The starting design is an 83-residue helical minibinder that lays its first two helices against an ArsR/SmtB family metalloregulator, a transcription factor from Pseudomonas.

Target: MHPLFECLALEGRARTLLLIAHEGELCVLELMHAMEMIQPQVSRHLAQMVRCGLLTSKRKATWMHYRLNPDTPAWIQDVIQKTLHANLEWLNPSLSRLADMKNRPPRTSTPS

Starting binder: MNSDDEMNREELKVLMALLANFFKRYAAKKSSKKSSKKTKKVKESLKDIADILEKHLKENPGNEEAKELLKVVKEMLKVLDEN

In silico complex, binder last:
């Protein structure tokens, strides 16, 4: 058993969830860039949160895009938002990398 | 007689892990003077989260996962109040 791996997984999952909550929608490529993580690590966090019902996914072109699950009860969504606002300084490095990111894939809600 | 409890269980486990991870980080950095301003903002948000959970528990008093989450939040608030 490796408690360090569980702590790192929880922190990565928390960062992934809060980044998506902040941005509204993110894809794997954007999360890799924002968190400086390789795709298998990011995909594992996303899969866990889709499985538990916190996220939904939607394909657009090459990439899967993830959003907070709108069917999650409103009080859970409120808890997520309050947690996000308490941790914005912790997220700022990731948010800055994301804002500077070149070639971000378009949102699933963007008409063509 | 289930209302929301079955759908909430796994979501609440993930939220508990999230808040426990933040609690461990703040407890480990308790001696940092710079954290007092962050501590105030985190404390305000934790109070808001506690209020949300208390309102939910009034409607769903049998939600054991929400009760456990509320206990974690209140423990965090106690630790932050001592700083």
């Amino acid at each position: 058993m490796h408690p360090l791996f569980e702590c790192l997984a929880l922190e990565g999952r928390a960062r992934t969830l809060l980044l998506i909550a902040h941005e509204g929608e993110l894809c794997v490529l954007e999360l890799m860039h924002a968190m400086e993580m390789i795709q298998p690590q990011v995909s594992r966090h996303l899969a866990q949160m889709v499985r538990c019902g916190l996220l939904t996914s939607k394909r657009k072109a090459t990439w899967m895009h993830y959003r907070l699950n709108p069917d999650t009860p409103a009080w859970i969504q409120d808890v997520i938002q309050k947690t996000l606002h308490a941790n914005l300084e912790w997220l700022n490095p990731s948010l800055s990398r994301l804002a500077d990111m070149k070639n971000r894939p378009p949102r699933t809600s963007t008409p063509s | 007689m289930n209302s929301d409890d079955e759908m909430n269980r796994e979501e609440l486990k993930v939220l508990m892990a999230l808040l426990a991870n933040f609690f461990k980080r703040y407890a480990a950095k308790k001696s940092s003077k710079k954290s007092s301003k962050k501590t105030k903002k985190v404390k305000e948000s934790l109070k808001d989260i506690a209020d949300i959970l208390e309102k939910h528990l009034k409607e769903n008093p049998g939600n054991e996962e929400a009760k456990e989450l509320l206990k974690v939040v209140k423990e965090m608030l106690k630790v932050l109040d001592e700083n």

Binder helix 1 sets Val14, Leu15 and Leu18 against a largely hydrophobic surface, while helix 2 follows the target helix carrying Trp75, Val79 and Lys82. All structures and binding outcomes here are computed, not measured. Each binder mutant is built on, and compared with, the current lead, initially the starting design.

## Mutant 1

Problem: Binder Glu11 touches target Leu54 and Ile76, Ser45 grazes target Lys82 and Ala86, and Ile49 meets target Val79 and Lys82. How would you describe the predicted impact of E11Q+S45L+I49V?

Solution: Positive, most likely; this becomes the current lead. Gln11 hydrogen-bonds to the target's Cys52 backbone, Leu45 covers target Lys82, Thr83 and Ala86, and Val49 keeps target Val79. Both the bond and the added packing may help.

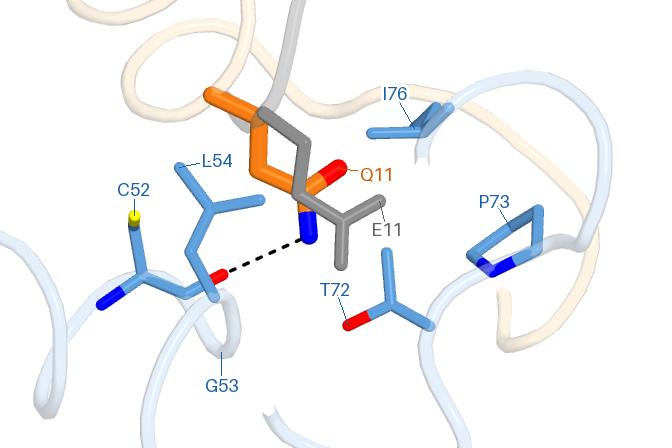
E11Q near target Cys52 and Leu54, with the old side chain gray, the new orange and target residues blue. Dashes in these pictures mark polar contacts in a single prediction; the text counts only contacts that most of the models share.

## Mutant 2

Problem: Binder Leu18 nestles among target Ala14, Leu17, Leu18 and Thr83. In the model, does L18N tighten or loosen the complex?

Solution: It loosens it greatly, leaving no reliable pose. A polar amide probably suits this greasy pocket poorly.

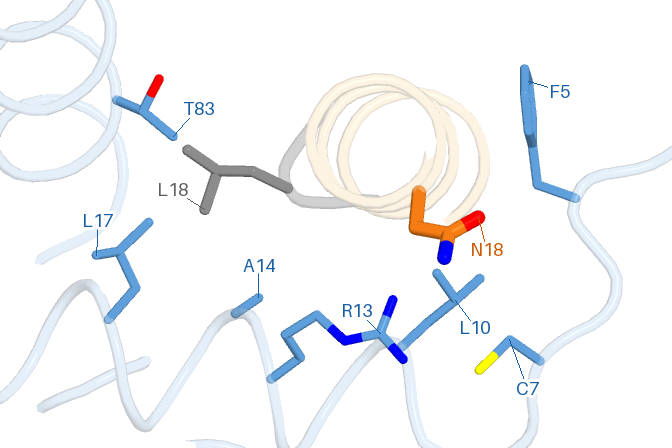
L18N, overlaid on the earlier pose, near target Ala14, Leu17 and Thr83.

## Mutant 3

Problem: Binder Gln11 and His56 hydrogen-bond to target Cys52 and Trp75, respectively; binder Val72 touches target Phe5, which Met16 only brushes. Is predicted binding worse or better with Q11A+M16F+H56Q+V72I?

Solution: Worse. The pose shifts, Phe16 reaches target Val79, and Ile72 loses steady contact. Both hydrogen bonds vanish, which may contribute.

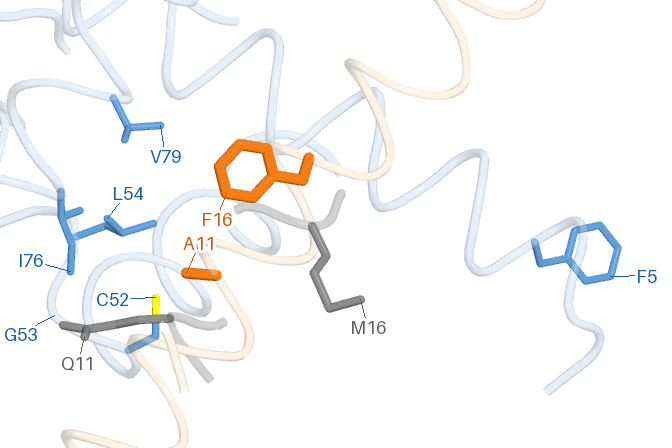
Q11A+M16F with target Phe5, Cys52, Leu54 and Val79.

## Mutant 4

Problem: Binder Ile52 rests on target Trp75, Asp78 and Val79. Binder Lys41 skims target Ala86 and Glu89, and loop residue Asn63 skims target Trp75. Is K41H+I52G+N63F a predicted improvement or regression?

Solution: A large regression, without a dependable pose. Glycine removes packing and tends to destabilize helices, making I52G a plausible but unproven cause.

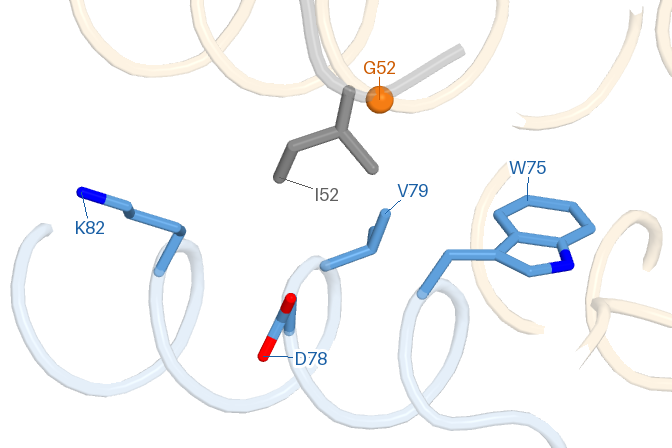
I52G, overlaid on the earlier pose, beside target Trp75, Asp78 and Val79.

## Mutant 5

Problem: Binder Gln11 bonds to target Cys52, and Val14 contacts target Arg13, Met49 and Leu54. Binder Ala17 and Ala66 touch target Leu10 and Trp75, respectively. What impact is predicted for Q11L+V14L+A17R+A66M?

Solution: Strongly negative, most likely. The binder's placement becomes uncertain. Leu11 cannot make a side-chain hydrogen bond, and Arg17 might repel target Arg13, but neither effect is isolated.

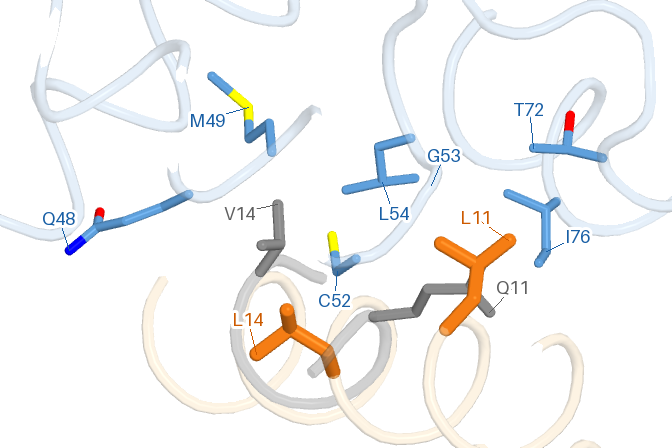
Q11L+V14L near target Met49, Cys52 and Leu54.

## Mutant 6

Problem: Binder Met7 touches target Trp75 and Ile76, Ala17 meets target Leu10, Leu18 fills its pocket, and Phe22 meets target Asn87. Does M7F+A17L+L18R+F22L tighten or loosen the modelled complex?

Solution: It loosens it sharply, and no trustworthy pose emerges. Burying Arg18's charge is a likely problem, though the other mutations may contribute.

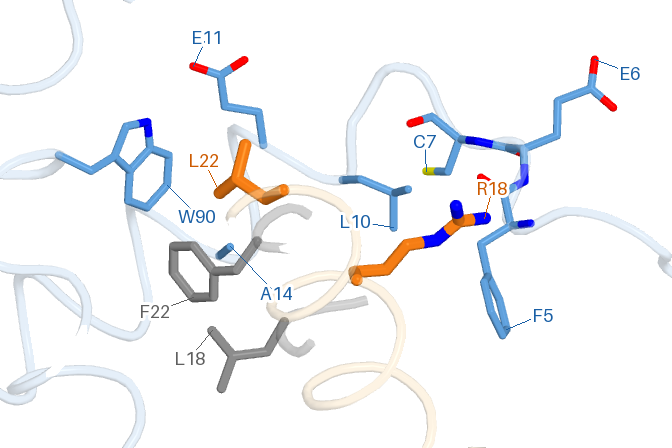
L18R+F22L, overlaid on the earlier pose, near target Leu10, Ala14 and Trp90.

## Mutant 7

Problem: Binder Met7, early in helix 1, leans on target Trp75 and Ile76. Is predicted binding worse or better with M7A?

Solution: Better, making this the current lead. Ala7 touches target Cys52, and binder Leu18 gains target Ile80. The smaller side chain may let the helix settle more snugly.

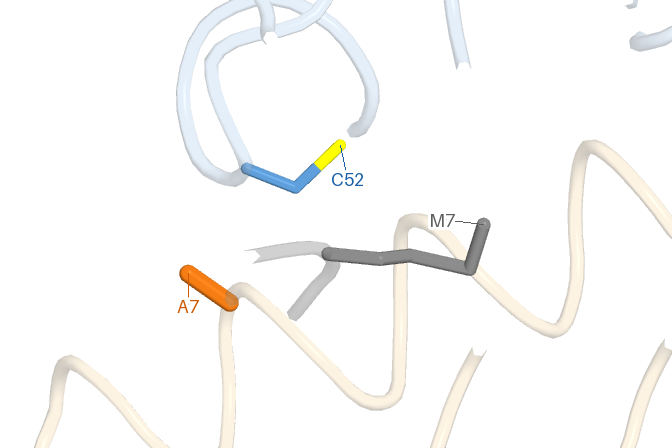
M7A beside target Cys52, with the old binder overlaid on the new pose.

## Mutant 8

Problem: Binder His56, in helix 2, lies against target Trp75 and hydrogen-bonds to it. Is H56F a computed improvement or regression?

Solution: A large regression. Phe56 still touches the tryptophan but cannot form that bond, suggesting that an aromatic ring alone is insufficient.

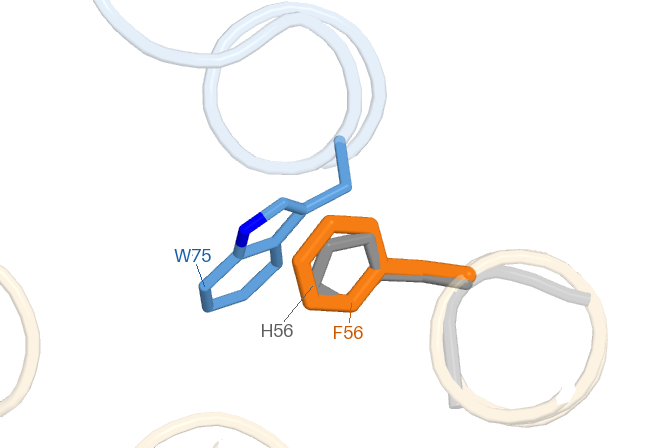
H56F beside target Trp75.

## Mutant 9

Problem: Binder Leu18 occupies its pocket, Lys24 touches target Cys7, and Asp48 forms a salt bridge with target Lys82. How would you describe the predicted impact of L18K+K24R+D48E?

Solution: Strongly negative, most likely, with no convincing pose. K24R and D48E preserve charge, so suspicion falls mainly on placing lysine in the hydrophobic pocket.

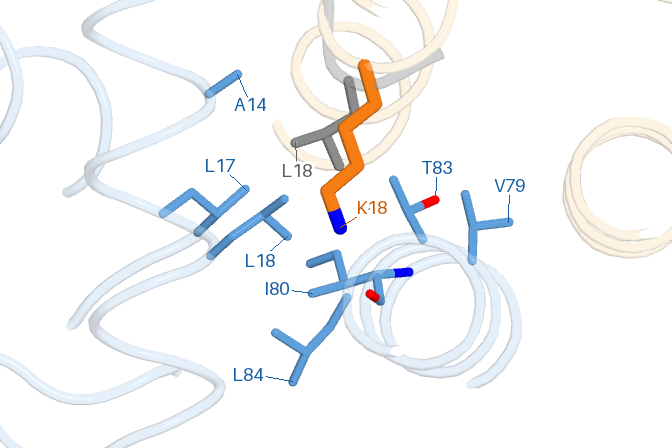
L18K, overlaid on the earlier pose, among target Ala14, Leu17, Leu18 and Ile80.

## Mutant 10

Problem: Binder Asp48, in helix 2, pairs with target Lys82. In the model, does D48N tighten or loosen the complex?

Solution: It loosens it. Asn48 hardly reaches the lysine, and binder Leu18 loses target Ile80. Since asparagine resembles aspartate in size, the missing charge probably matters.

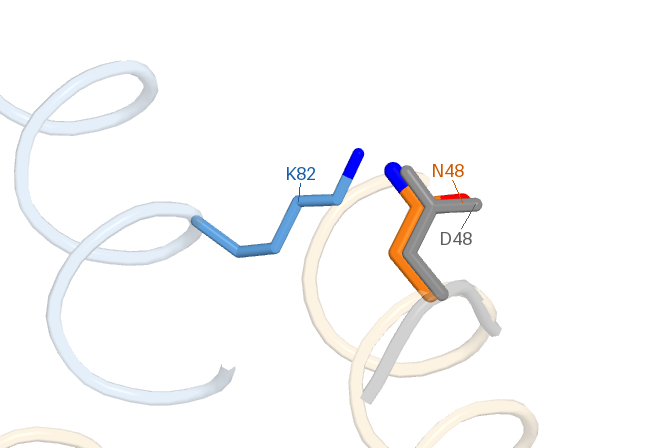
D48N beside target Lys82.

## Mutant 11

Problem: Binder Val14 sits against target Arg13, Met49 and Leu54. Is computed binding worse or better with V14Q?

Solution: Worse. Gln14 retains only target Leu54, and binder Leu18 loses target Leu17 and Ile80. A longer, polar side chain seems to disturb neighboring packing.

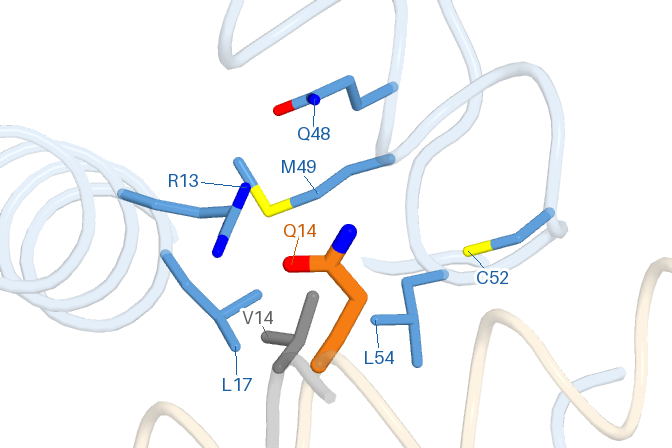
V14Q near target Arg13, Met49 and Leu54.

## Mutant 12

Problem: Binder Glu65, in helix 3, makes no lasting target contact. Is E65Q a predicted improvement or regression?

Solution: An improvement, and now the current lead. Gln65 rests on target Trp75, and binder Ile52 gains target Lys82. A neutral amide may lie against the ring more easily than a carboxylate.

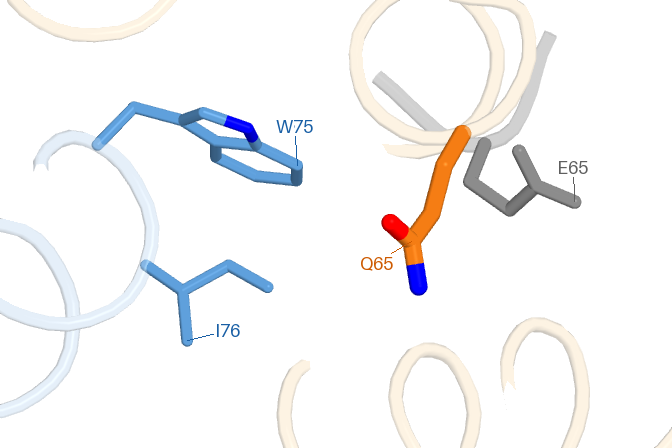
E65Q near target Trp75 and Ile76.

## Mutant 13

Problem: Binder Val14 now contacts target Met49 and Leu54. What impact is predicted for V14I?

Solution: Negligible, most likely, so the current lead stays. Ile14 adds target Arg13, and binder Tyr26 hydrogen-bonds to target Glu89, but binder Ile52 loses target Lys82. These changes may cancel.

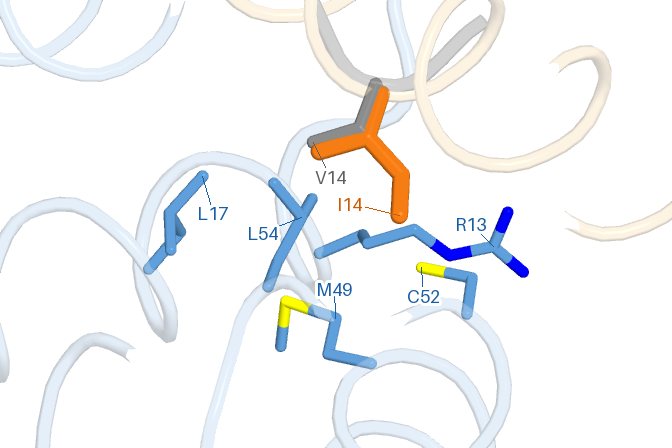
V14I near target Arg13, Met49 and Leu54.

## Mutant 14

Problem: Binder Lys37, in helix 2, has no regular partner on the target. Does K37R tighten or loosen the modelled complex?

Solution: Neither, and the current lead stays. Binder Asn21 gains target Glu11 while Ile52 loses target Lys82. Arg37 keeps the charge and remains unengaged, probably explaining the tie.

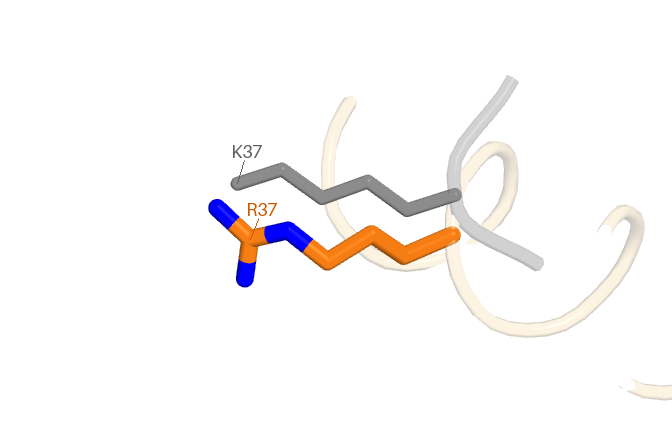
K37R, with no target residue close enough to draw.

## Mutant 15

Problem: Binder Ala7 touches target Cys52, Gln11 bonds to that residue's backbone, and Leu45 covers target Lys82 and Ala86. Is predicted binding worse or better with A7S+Q11A+L45A?

Solution: Far worse. Ser7 hydrogen-bonds to the target's Arg51 backbone, but Ala11 loses its bond, Ala45 only grazes target Ala86, and binder Gln65 leaves target Trp75. The losses apparently outweigh the gain.

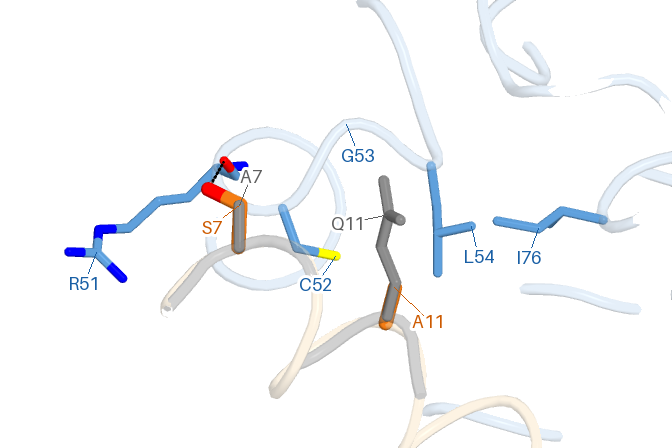
A7S+Q11A near target Arg51, Cys52 and Leu54.

## Mutant 16

Problem: Binder Ala7 meets target Cys52, Leu15 touches target Trp75 and Ile76, Asn21 meets target Trp90, and Leu45 covers target Lys82 and Ala86. Is A7E+L15F+N21M+L45I a computed improvement or regression?

Solution: A large regression, with the pose unresolved. Bulkier Glu7 or Phe15 might crowd the interface, but the contacts cannot identify the cause.

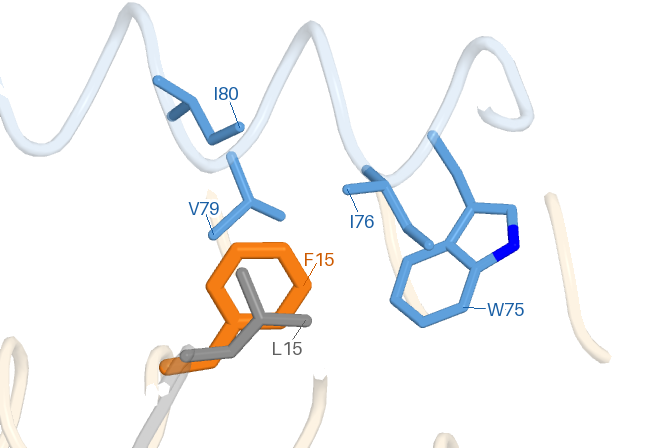
L15F near target Trp75, Ile76, Val79 and Ile80.

## Mutant 17

Problem: Binder Val14 touches target Met49 and Leu54, and Ala17 touches target Leu10; binder Asp4 and Lys37 lack steady partners. How would you describe the predicted impact of D4N+V14I+A17E+K37R?

Solution: Positive, most likely; this becomes the current lead. Glu17 forms a salt bridge with target Arg13, which Ile14 also touches, and binder Asn21 hydrogen-bonds to the target's Leu10 backbone. Asn4 and Arg37 remain unengaged, while binder Lys13 comes near the like-charged target Arg13. V14I and K37R are each neutral alone, so A17E is the likeliest contributor, though no mutant isolates it.

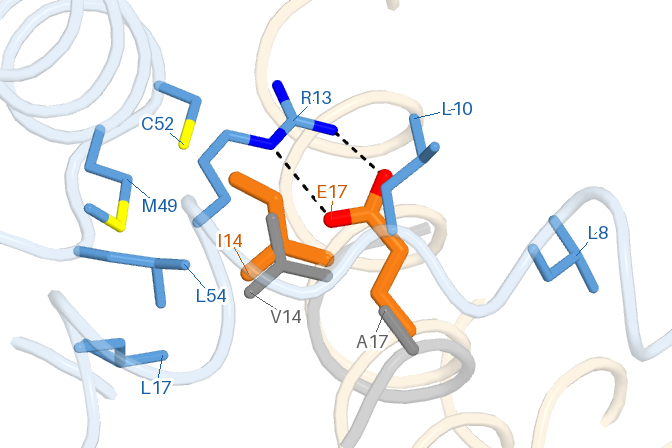
V14I+A17E near target Leu10, Arg13 and Leu54.

## The resulting design

Mutant 17 is the best overall, with far better predicted binding than the start. It carries D4N+M7A+E11Q+V14I+A17E+K37R+S45L+I49V+E65Q.

Final binder: MNSNDEANREQLKILMELLANFFKRYAAKKSSKKSSRKTKKVKELLKDVADILEKHLKENPGNEQAKELLKVVKEMLKVLDEN

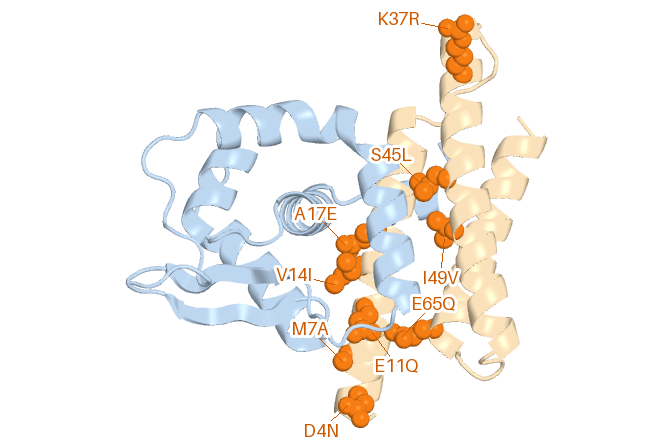
The final complex, with the target pale blue, the binder pale orange and side chains that differ from the start as orange spheres.

## What this target wants

The predictions favor a hydrophobic center: binder Leu18 in the pocket around target Leu17 and Ile80, valine or isoleucine at binder position 14, and a small alanine at 7. Binder Leu15, Leu45 and Ile52 extend this packing, though their evidence comes from combined mutations.

Around that center, the predictions favor matched polar groups: binder His56 bonding to target Trp75 with neutral Gln65 alongside, and acidic Asp48 facing target Lys82. Binder Gln11 at the target's Cys52 backbone and Glu17 opposite target Arg13 probably help too.

They disfavor polar or charged residues at binder position 18, glutamine at 14, removing the charge at 48, and trading the hydrogen bond at 56 for packing alone.